The target was inorganic pyrophosphatase.

Target sequence: MPNYLELPVGAKSPEVVNAVIEIPYQGRMKFEYDKQLEVFKLDRNLYSPVHYPGDYGFLPSTLGDDGDPLDVLVLVDEPSFPGCLQEVRPIGLMEMIDGGEGDEKILAVGCANPRFFDITDYKQIHPHKLKEIVHFFSTYKDLEGKTVEIRGWRDVDYAHEVIQKSIAAYKAKKAK

Starting antibody Fv, numbered sequentially along each chain: VH: QITLKESGPTLVKPTQTLTLTCTFSGFKHGIKYIYASWIRQPPGKALEWLASISYYDFKGYNPSLKSRLTVTKDTSKNQVVLTMTNMDPVDTATYYCAREMSDYFDYWGQGTLVTVSS VL: DIQMTQSPSSLSTSVGDRVTITCRASQDIKTFLAWYQQKPGKAPKLLIYDADDLQSGVASRFSGSGSGTDFTFTISSLQPEDVATYFCQQAGNNPLTFGQGTKLEIK

A model of the two together, with the target as the first chain:
């Protein structure tokens, strides 16, 4: 039986992919999928009085350079819940360095949300919303004594290539 | 101190292939997390973006020159290499490498003038 | 491709004067615009990004404003070291394109 990490990435990848939500929009509780226990487990509460700027989770059947699935932030109007599966369209990517390692966040919108039907690239998102996302990720660990370096935004074509690389890396690891 | 330095020939004959190397120094993680770009400036004219390469080796090219350009990266040497085929006198320009952040160029090399003539 | 039109092409003014340079994009680029300074024989230096955000280490006399298609770069009080060519660059769509520049001189 597949666990959440082994759910299909989606037949129309990279243009349409599945996202498994871990942390709902406006949440301060950092839930993570525990691979061994096969549950969504509270990692910690955020120390700072800040809230996640969208539904946050991962793309199943992907592998990043850090050995974890590729992360995703889904722009939503209402929070979902840990374990929610959403079909999403990537629209861009935020590059950052966390703890000395590269860390990419896919920015996506829901396929079923009519407010986003015309959105195909992050540059179509209101600039202030993009600044809010950067601000959250650049500051959310400040009171934990950790720093995060934001490297900037990349467009949808770059996001697609990163997703495809991450899918190939996952398949290569599974074949061993 | 962060620096970028272009190196390569300063004189190239028409039809020859130009190869330029950009060496990155002083970056905390070398070029592992660098999005690098090549930009040229013909004498008295506007800057023109040529090519970019990500830290995953994904490449972007100016569509008007795409068939003539190749960009590669060697992270072990902290180098980014531009190759441009079939050079012509109109390609005479100062060639810059730069670091790119969100499609802006926050660190530049000094540039190298490449003259294309017989 | 997005065309960037700068004006004026050159400007001569006195130390202490307010300098204004404009840049117009051929289509809506929201706030995705940068301003650069290039001194003679030197590489460009990023001053302003995202239309109005000051790059780290850049003097506060430099500022930018605008959105959509019309953008303004301002030096509040011109200094002798500000003699340079200034140009804009759009980041709204690929390929990234640059204005031809404004040459700033002190009379």
């Amino acid at each position: 039986m597949p666990n959440y990490l082994e759910l299909p990435v989606g037949a129309k990848s990279p243009e349409v992919v599945n996202a498994v939500i871990e942390i709902p929009y406006q949440g301060r509780m950092k839930f993570e999928y525990d691979k061994q226990l096969e549950v969504f487990k509270l990692d910690r509460n955020l120390y700072s009085p800040v809230h996640y700027p969208g539904d946050y989770g991962f793309l199943p059947s992907t592998l990043g350079d850090d050995g974890d699935p590729l992360d995703v932030l889904v722009l939503v109007d209402e929070p979902s819940f840990p374990g929610c599966l959403q079909e999403v369209r990537p629209i861009g990517l935020m590059e950052m360095i966390d703890g000395g390692e590269g860390d990419e966040k896919i920015l996506a919108v829901g396929c079923a949300n009519p407010r986003f039907f015309d959105i195909t690239d992050y540059k179509q998102i209101h600039p202030h919303k993009l600044k809010e996302i950067v601000h959250f990720f650049s500051t959310y660990k400040d009171l934990e004594g950790k720093t995060v370096e934001i490297r900037g935004w990349r467009d949808v074509d770059y996001a697609h290539e990163v997703i495809q690389k991450s899918i190939a890396a996952y398949k290569a690891k599974k074949a061993k | 101190q962060i620096t970028l330095k272009e190196s390569g020939p300063t004189l190239v004959k028409p039809t020859q292939t130009l190869t330029l190397t950009c060496t990155f120094s002083g970056f905390k993680h070398g070029i592992k997390y660098i999005y690098a770009s090549w930009i040229r400036q013909p004498p008295g004219k506007a800057l023109e973006w040529l090519a970019s390469i990500s830290y995953y080796d994904f490449k972007g090219y100016n569509p008007s020159l795409k068939s003539r350009l190749t960009v590669t990266k060697d992270t072990s040497k902290n180098q980014v290499v531009l190759t441009m085929t079939n050079m012509d006198p109109v390609d005479t320009a100062t060639y810059y490498c730069a670091r790119e952040m969100s499609d802006y160029f926050d660190y530049w090399g000094q540039g190298t003038l490449v003259t294309v003539s017989s | 491709d997005i065309q960037m039109t700068q004006s004026p092409s050159s400007l001569s003014t006195s130390v202490g004067d307010r300098v204004t340079i404009t840049c117009r994009a051929s289509q809506d680029i929201k706030t995705f615009l940068a301003w650069y300074q290039q001194k003679p024989g030197k590489a460009p230096k990023l001053l302003i990004y995202d239309a109005d955000d000051l790059q780290s280490g850049v003097a506060s006399r430099f500022s930018g404003s605008g959105s959509g298609t019309d953008f303004t770069f301002t030096i509040s009080s011109l200094q002798p070291e500000d003699v340079a060519t200034y140009f804009c660059q759009q980041a709204g769509n690929n390929p990234l394109t640059f204005g031809q520049g404004t040459k700033l001189e002190i009379k």

Every structure and binding outcome here came from prediction, and none was measured.

The first trial applied H:Tyr35Gln/L:Phe32Tyr/L:Asp53Gln (H: and L: mark the binder's heavy and light chains, and target residues have no prefix). The starting design could not be placed reliably on the target, so the old residues' contacts were unknown. The variant ranked worse, leaving the start as the current lead. Its placement was also uncertain, so no contacts explained the result.

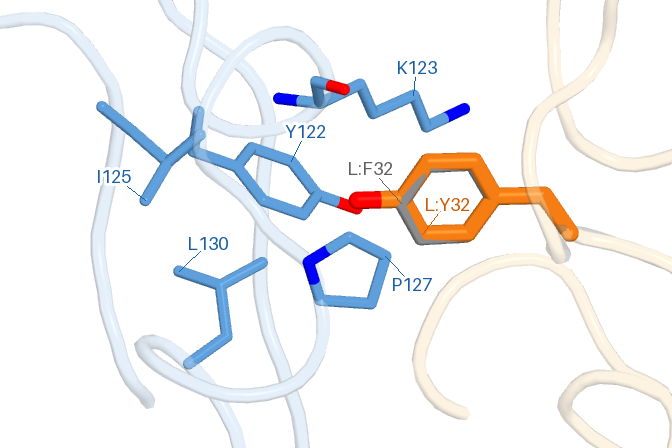
L:Phe32Tyr is shown with the old side chain in gray, the new one in orange, and target residues including Tyr122, Lys123 and Pro127 in blue. Here and below, any dashes link polar atoms that lie close in one sampled model; the text goes by what most predictions agree on, which may be fewer bonds.

Trial 2 made H:Tyr55Trp in CDR-H2, where the tyrosine's partners were likewise unknown. Predicted affinity was far higher, and this became the current lead. The binder now had a defined pose, with the tryptophan against Glu95, Gly102 and Arg151. Its broader ring probably covered this patch better.

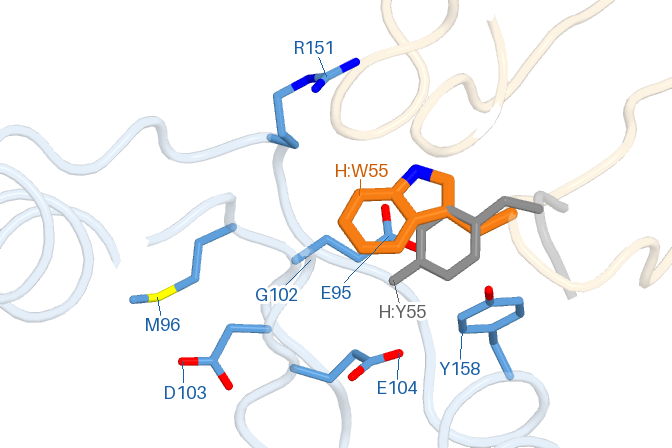
H:Tyr55Trp is shown with target Glu95, Gly102 and Arg151.

In trial 3, H:Ser102Ala/L:Asp53Gly replaced a CDR-H3 serine hydrogen-bonded to the Trp153 backbone and a CDR-L2 aspartate salt-bridged to Lys131. The pair came out far behind in the prediction. Alanine merely touched Gly152, glycine found no lasting partner, and H:Glu100 lost its backbone hydrogen bond to Arg154. Removing polar anchors likely hurt, though the mutations' shares could not be separated.

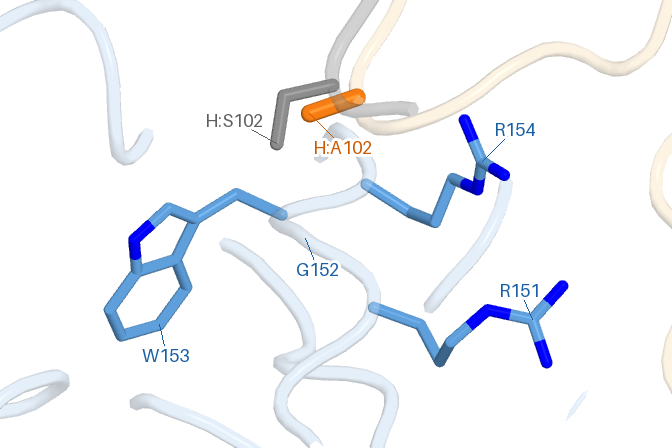
H:Ser102Ala appears beside target Gly152, Trp153 and Arg154.

Trial 4 combined H:Tyr33Glu/H:Trp55Arg/H:Glu100Tyr. The CDR-H1 tyrosine had rested on Ile97, Glu101 and Gly102, the tryptophan had covered the Glu95 patch, and the CDR-H3 glutamate had formed a salt bridge with Arg154. The modelled interaction got weaker. H:Arg55 paired with Glu104, but H:Glu33 sat near the similarly charged Glu101 and H:Tyr100 only grazed Arg154. Repulsion and the lost bridge may have outweighed the new pairing.

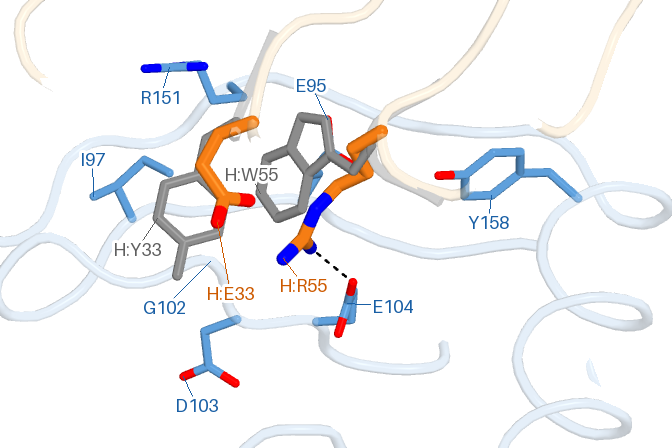
H:Trp55Arg/H:Tyr33Glu is drawn with target Glu95, Ile97, Glu104 and Arg151.

H:Trp55His/H:Phe58Leu/H:Ser102Trp, in trial 5, changed the same tryptophan, the serine bonded to Trp153, and a CDR-H2 phenylalanine lying along helix residues Tyr158, Glu161, Val162 and Lys165. It ranked far worse. No dependable pose remained, so lost aromatic surface and crowding at H:102 were only possible causes.

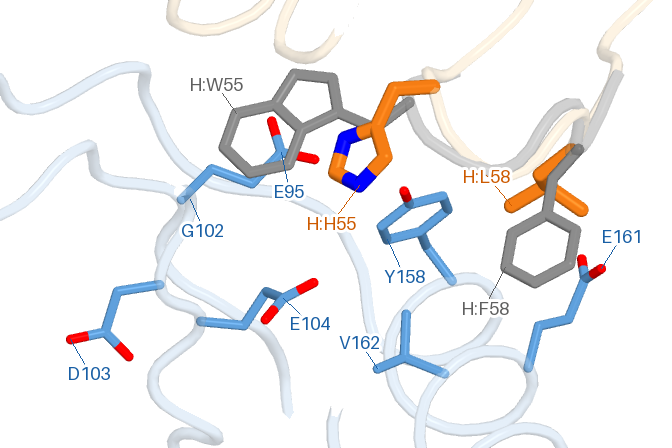
H:Trp55His/H:Phe58Leu is overlaid on the current lead's pose near target Glu95, Tyr158 and Val162.

Trial 6 tested H:Phe58Asn/H:Glu100Tyr/L:Lys30Glu, at residues that had contacted the Tyr158 helix, Arg154 and Lys123, respectively. The variant was far inferior by the score and could not be positioned with confidence. A small polar asparagine might have covered the helix poorly, but its effect was not isolated.

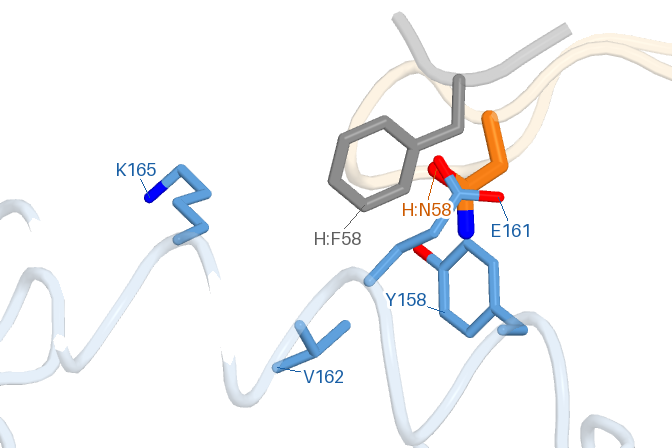
H:Phe58Asn is overlaid on the current lead's pose beside target Tyr158, Glu161, Val162 and Lys165.

Trial 7 introduced H:Tyr35Phe/H:Met101Ile/L:Gly92Tyr in CDR-H1, CDR-H3 and CDR-L3. The tyrosine had leaned on Arg154 and the methionine on Arg151, while the glycine had scarcely reached Lys123. This set came out ahead in the prediction and became the current lead. H:Phe35 touched Tyr158 as well as Arg154, H:Ile101 stayed on Arg151, and L:Tyr92 lay against Lys123 with a backbone hydrogen bond. L:Phe32 also met Tyr122. Wider aromatic packing plausibly helped, although no single mutation could be credited.

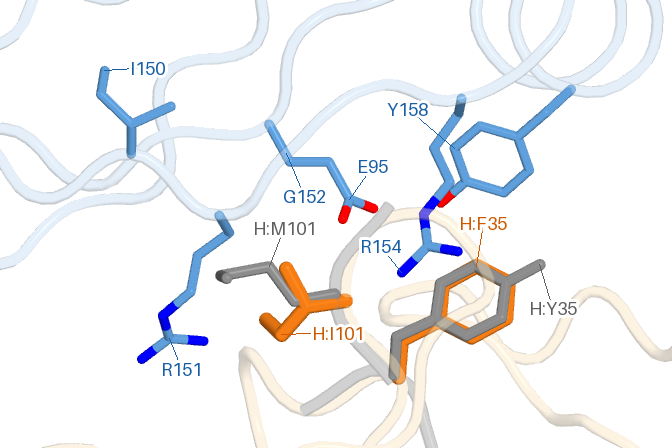
H:Tyr35Phe/H:Met101Ile is shown with target Arg151, Arg154 and Tyr158.

In trial 8, H:Ile34Val shortened a CDR-H1 residue that had only brushed Arg151. Predicted affinity was essentially unchanged, and the mutation was not kept. Valine made no persistent contact, suggesting that this side chain contributed little to the interface.

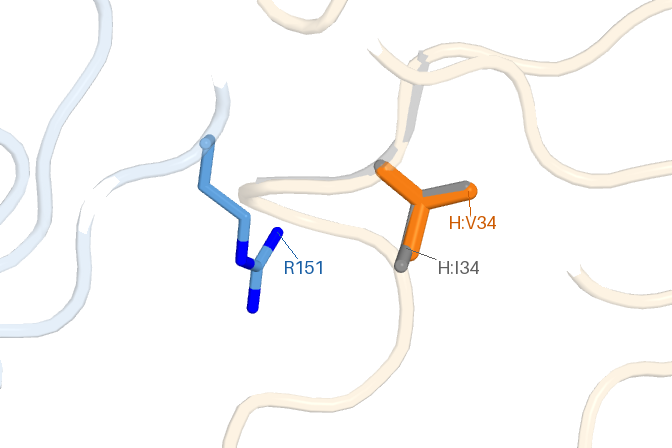
H:Ile34Val appears near target Arg151.

Trial 9 altered CDR-H3 with H:Ile101Val/H:Ser102Asp/H:Asp103Leu. The isoleucine had touched Arg151, the serine had bonded to Trp153, and the aspartate had formed salt bridges with Lys123 and Arg154. The design ranked worse. H:Val101 and H:Asp102 preserved their predecessors' contacts, but H:Leu103 hardly reached the target, and L:Ala91 lost its backbone bond to Lys123. Losing the charge at H:103 seemed the likeliest cause.

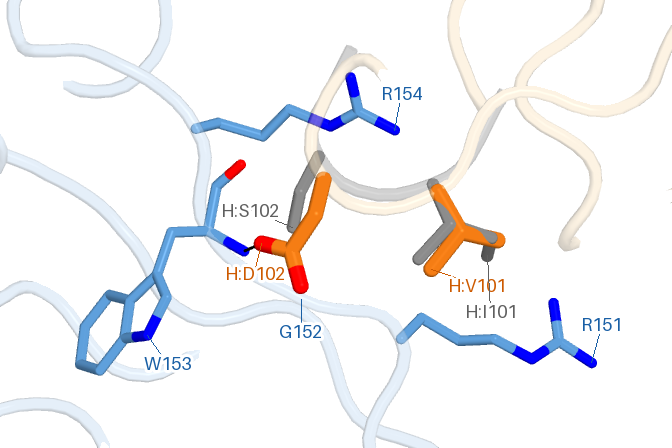
H:Ser102Asp/H:Ile101Val is drawn along target Arg151 to Arg154.

H:His29Leu/H:Phe35Met followed in trial 10. In CDR-H1, the histidine had contacted Ile97 and Gly100, and the phenylalanine Arg154 and Tyr158. The modelled interaction got much weaker. Leucine retained only Ile97 and methionine only Arg154, and a new salt bridge from L:Asp52 to Lys131 apparently could not offset the reduced packing.

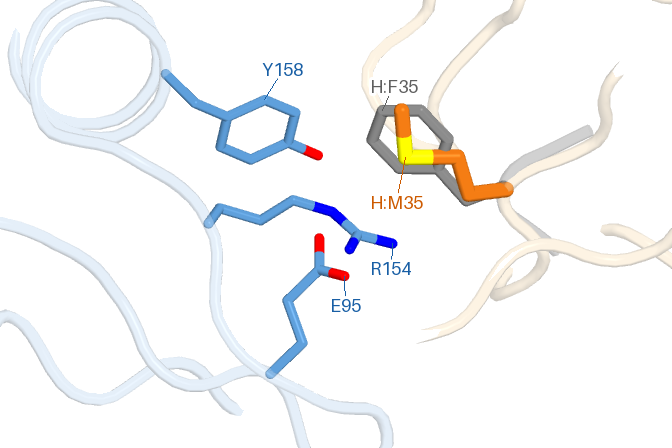
H:Phe35Met is shown with target Glu95, Arg154 and Tyr158.

Trial 11 paired H:Gly60Tyr/H:Glu100Asp. The CDR-H2 glycine had lacked a stable partner, whereas the glutamate had held Arg154 through a salt bridge and a backbone hydrogen bond. Superior by the score, the variant became the current lead. Aspartate kept those interactions, while tyrosine settled against Tyr158 and hydrogen-bonded to Glu161. The added helix contact was a plausible source of the gain, though the shorter acid may have contributed.

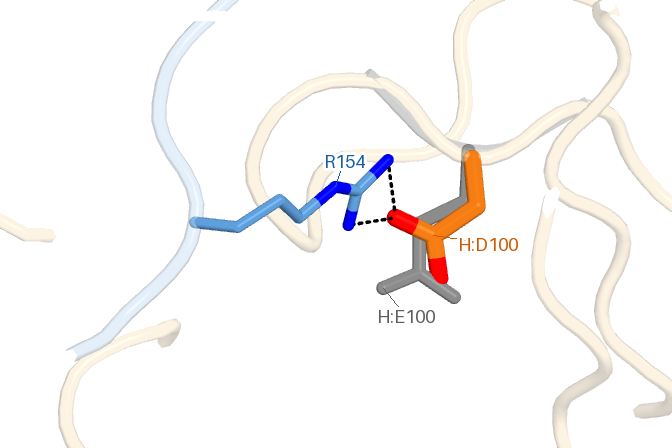
H:Glu100Asp appears beside target Arg154.

Trial 12 made H:Ile101Val alone, trimming the side chain that rested on Arg151. The ranking hardly moved, and isoleucine stayed. Valine still reached Arg151, which suggested that the other mutations had caused the decline in trial 9.

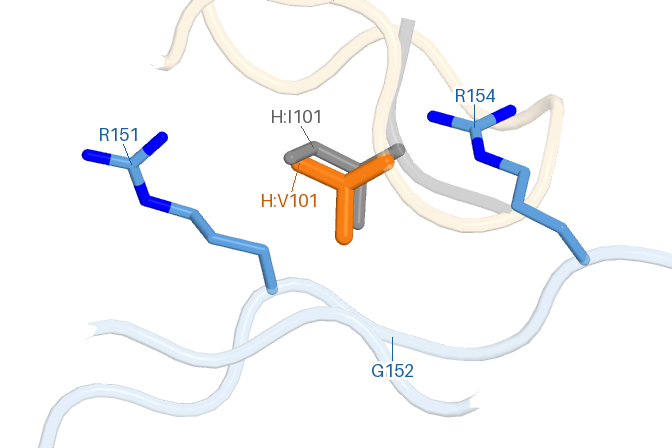
H:Ile101Val is drawn with target Arg151, Gly152 and Arg154.

In trial 13, H:Phe35Asp replaced the ring lying against Arg154 and Tyr158. Predicted affinity was much lower. Aspartate formed a salt bridge with Arg154 but gave up Tyr158 and approached the negative Glu95, while H:Asp100 lost its backbone bond to Arg154. Despite the nearby arginine, this site seemed to prefer a nonpolar ring.

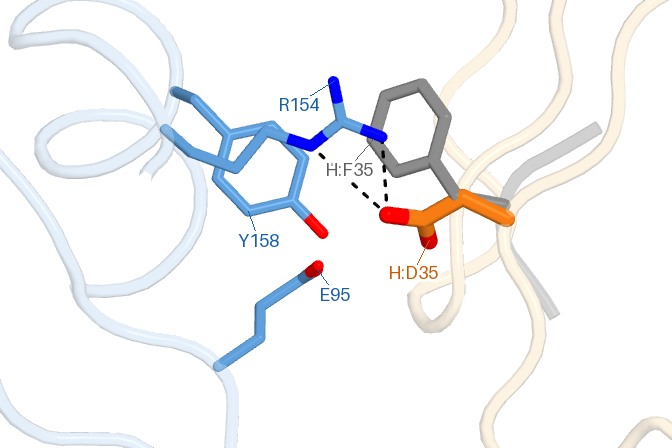
H:Phe35Asp is shown among target Glu95, Arg154 and Tyr158.

Trial 14 tested H:Ser102Tyr at the serine bonded to the Trp153 backbone. It fell far behind in the prediction. Tyrosine spread over Arg151, Gly152 and Trp153 without making that hydrogen bond. A short polar group probably suited this strand, since aspartate had also kept the bond and alanine had not.

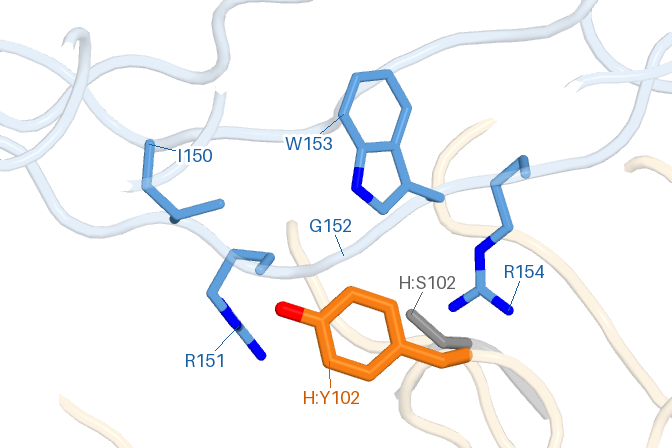
H:Ser102Tyr appears alongside target Arg151, Gly152 and Trp153.

H:Tyr33Phe, in trial 15, removed a hydroxyl that had hydrogen-bonded to Glu101 and the Gly102 backbone. The variant ranked about level with the current lead and was not adopted. Phenylalanine kept the ring contacts and the backbone bond to Arg151, and added Gly100. The hydroxyl was apparently dispensable, or the extra packing made up for it.

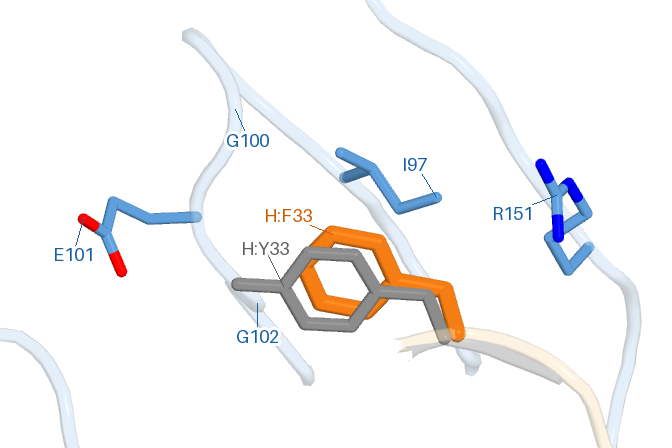
H:Tyr33Phe is drawn with target Ile97, Gly100, Glu101 and Gly102.

Trial 16 made H:Tyr56Pro in CDR-H2, where tyrosine had hydrogen-bonded to Glu104 and touched Val162 and Lys165. The modelled interaction got weaker. Proline contacted Tyr158 and Lys165, while neighbouring H:Trp55 left Glu95 and Arg151 for Asp65 and Glu104. Besides removing the aromatic ring, proline may have reshaped the loop.

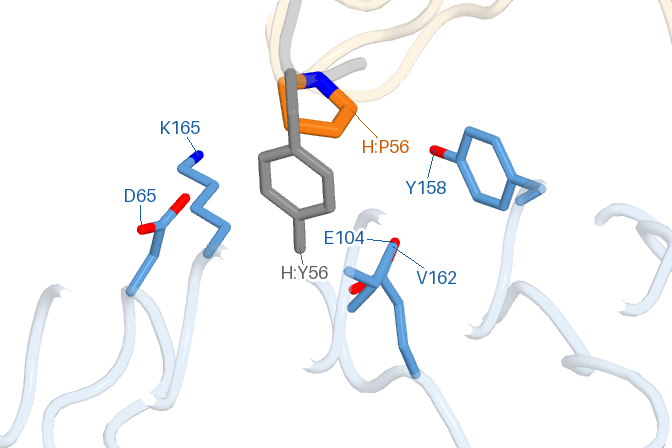
H:Tyr56Pro is shown with target Asp65, Glu104, Val162 and Lys165.

The best design overall came from trial 11 and ranked far better than the start, with a confidently predicted interface. It carried H:Tyr35Phe/H:Tyr55Trp/H:Gly60Tyr/H:Glu100Asp/H:Met101Ile/L:Gly92Tyr.

Final sequence: VH: QITLKESGPTLVKPTQTLTLTCTFSGFKHGIKYIFASWIRQPPGKALEWLASISWYDFKYYNPSLKSRLTVTKDTSKNQVVLTMTNMDPVDTATYYCARDISDYFDYWGQGTLVTVSS VL: DIQMTQSPSSLSTSVGDRVTITCRASQDIKTFLAWYQQKPGKAPKLLIYDADDLQSGVASRFSGSGSGTDFTFTISSLQPEDVATYFCQQAYNNPLTFGQGTKLEIK

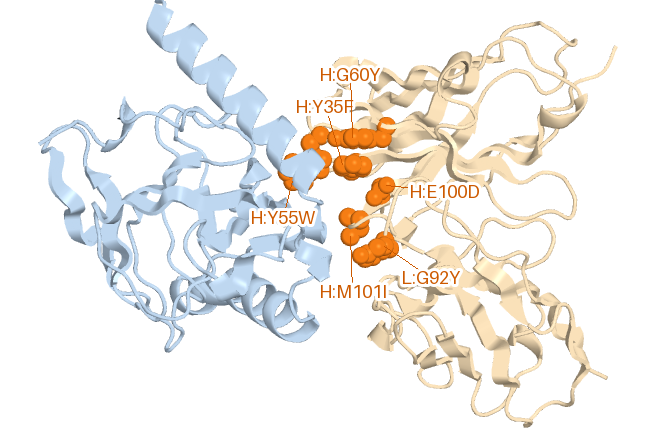
The whole final complex is shown with the target in pale blue, the binder in pale orange, and side chains that differ from the start as orange spheres.

Against this target, the predictions favored aromatic packing around a polar grip on the strand from Arg151 to Arg154. Single mutations gave the clearest support to tryptophan at H:55 against Glu95 and Arg151, phenylalanine at H:35 against Arg154 and Tyr158, tyrosine at H:56 by Glu104, and a small hydrogen-bonding serine at H:102 facing Trp153. Combined mutations pointed less firmly to aromatics at H:58 and H:60 along the Tyr158 helix, acids at H:100 and H:103 beside Arg154, tyrosine at L:92 on Lys123, and aspartate at L:53 opposite Lys131. Either tyrosine or phenylalanine served at H:33, and either isoleucine or valine at H:34 and H:101. The predictions argued against placing acids near Glu95 or Glu101, removing the charges that met Arg154, shrinking the interface aromatics, and putting proline at H:56 or a bulky ring at H:102.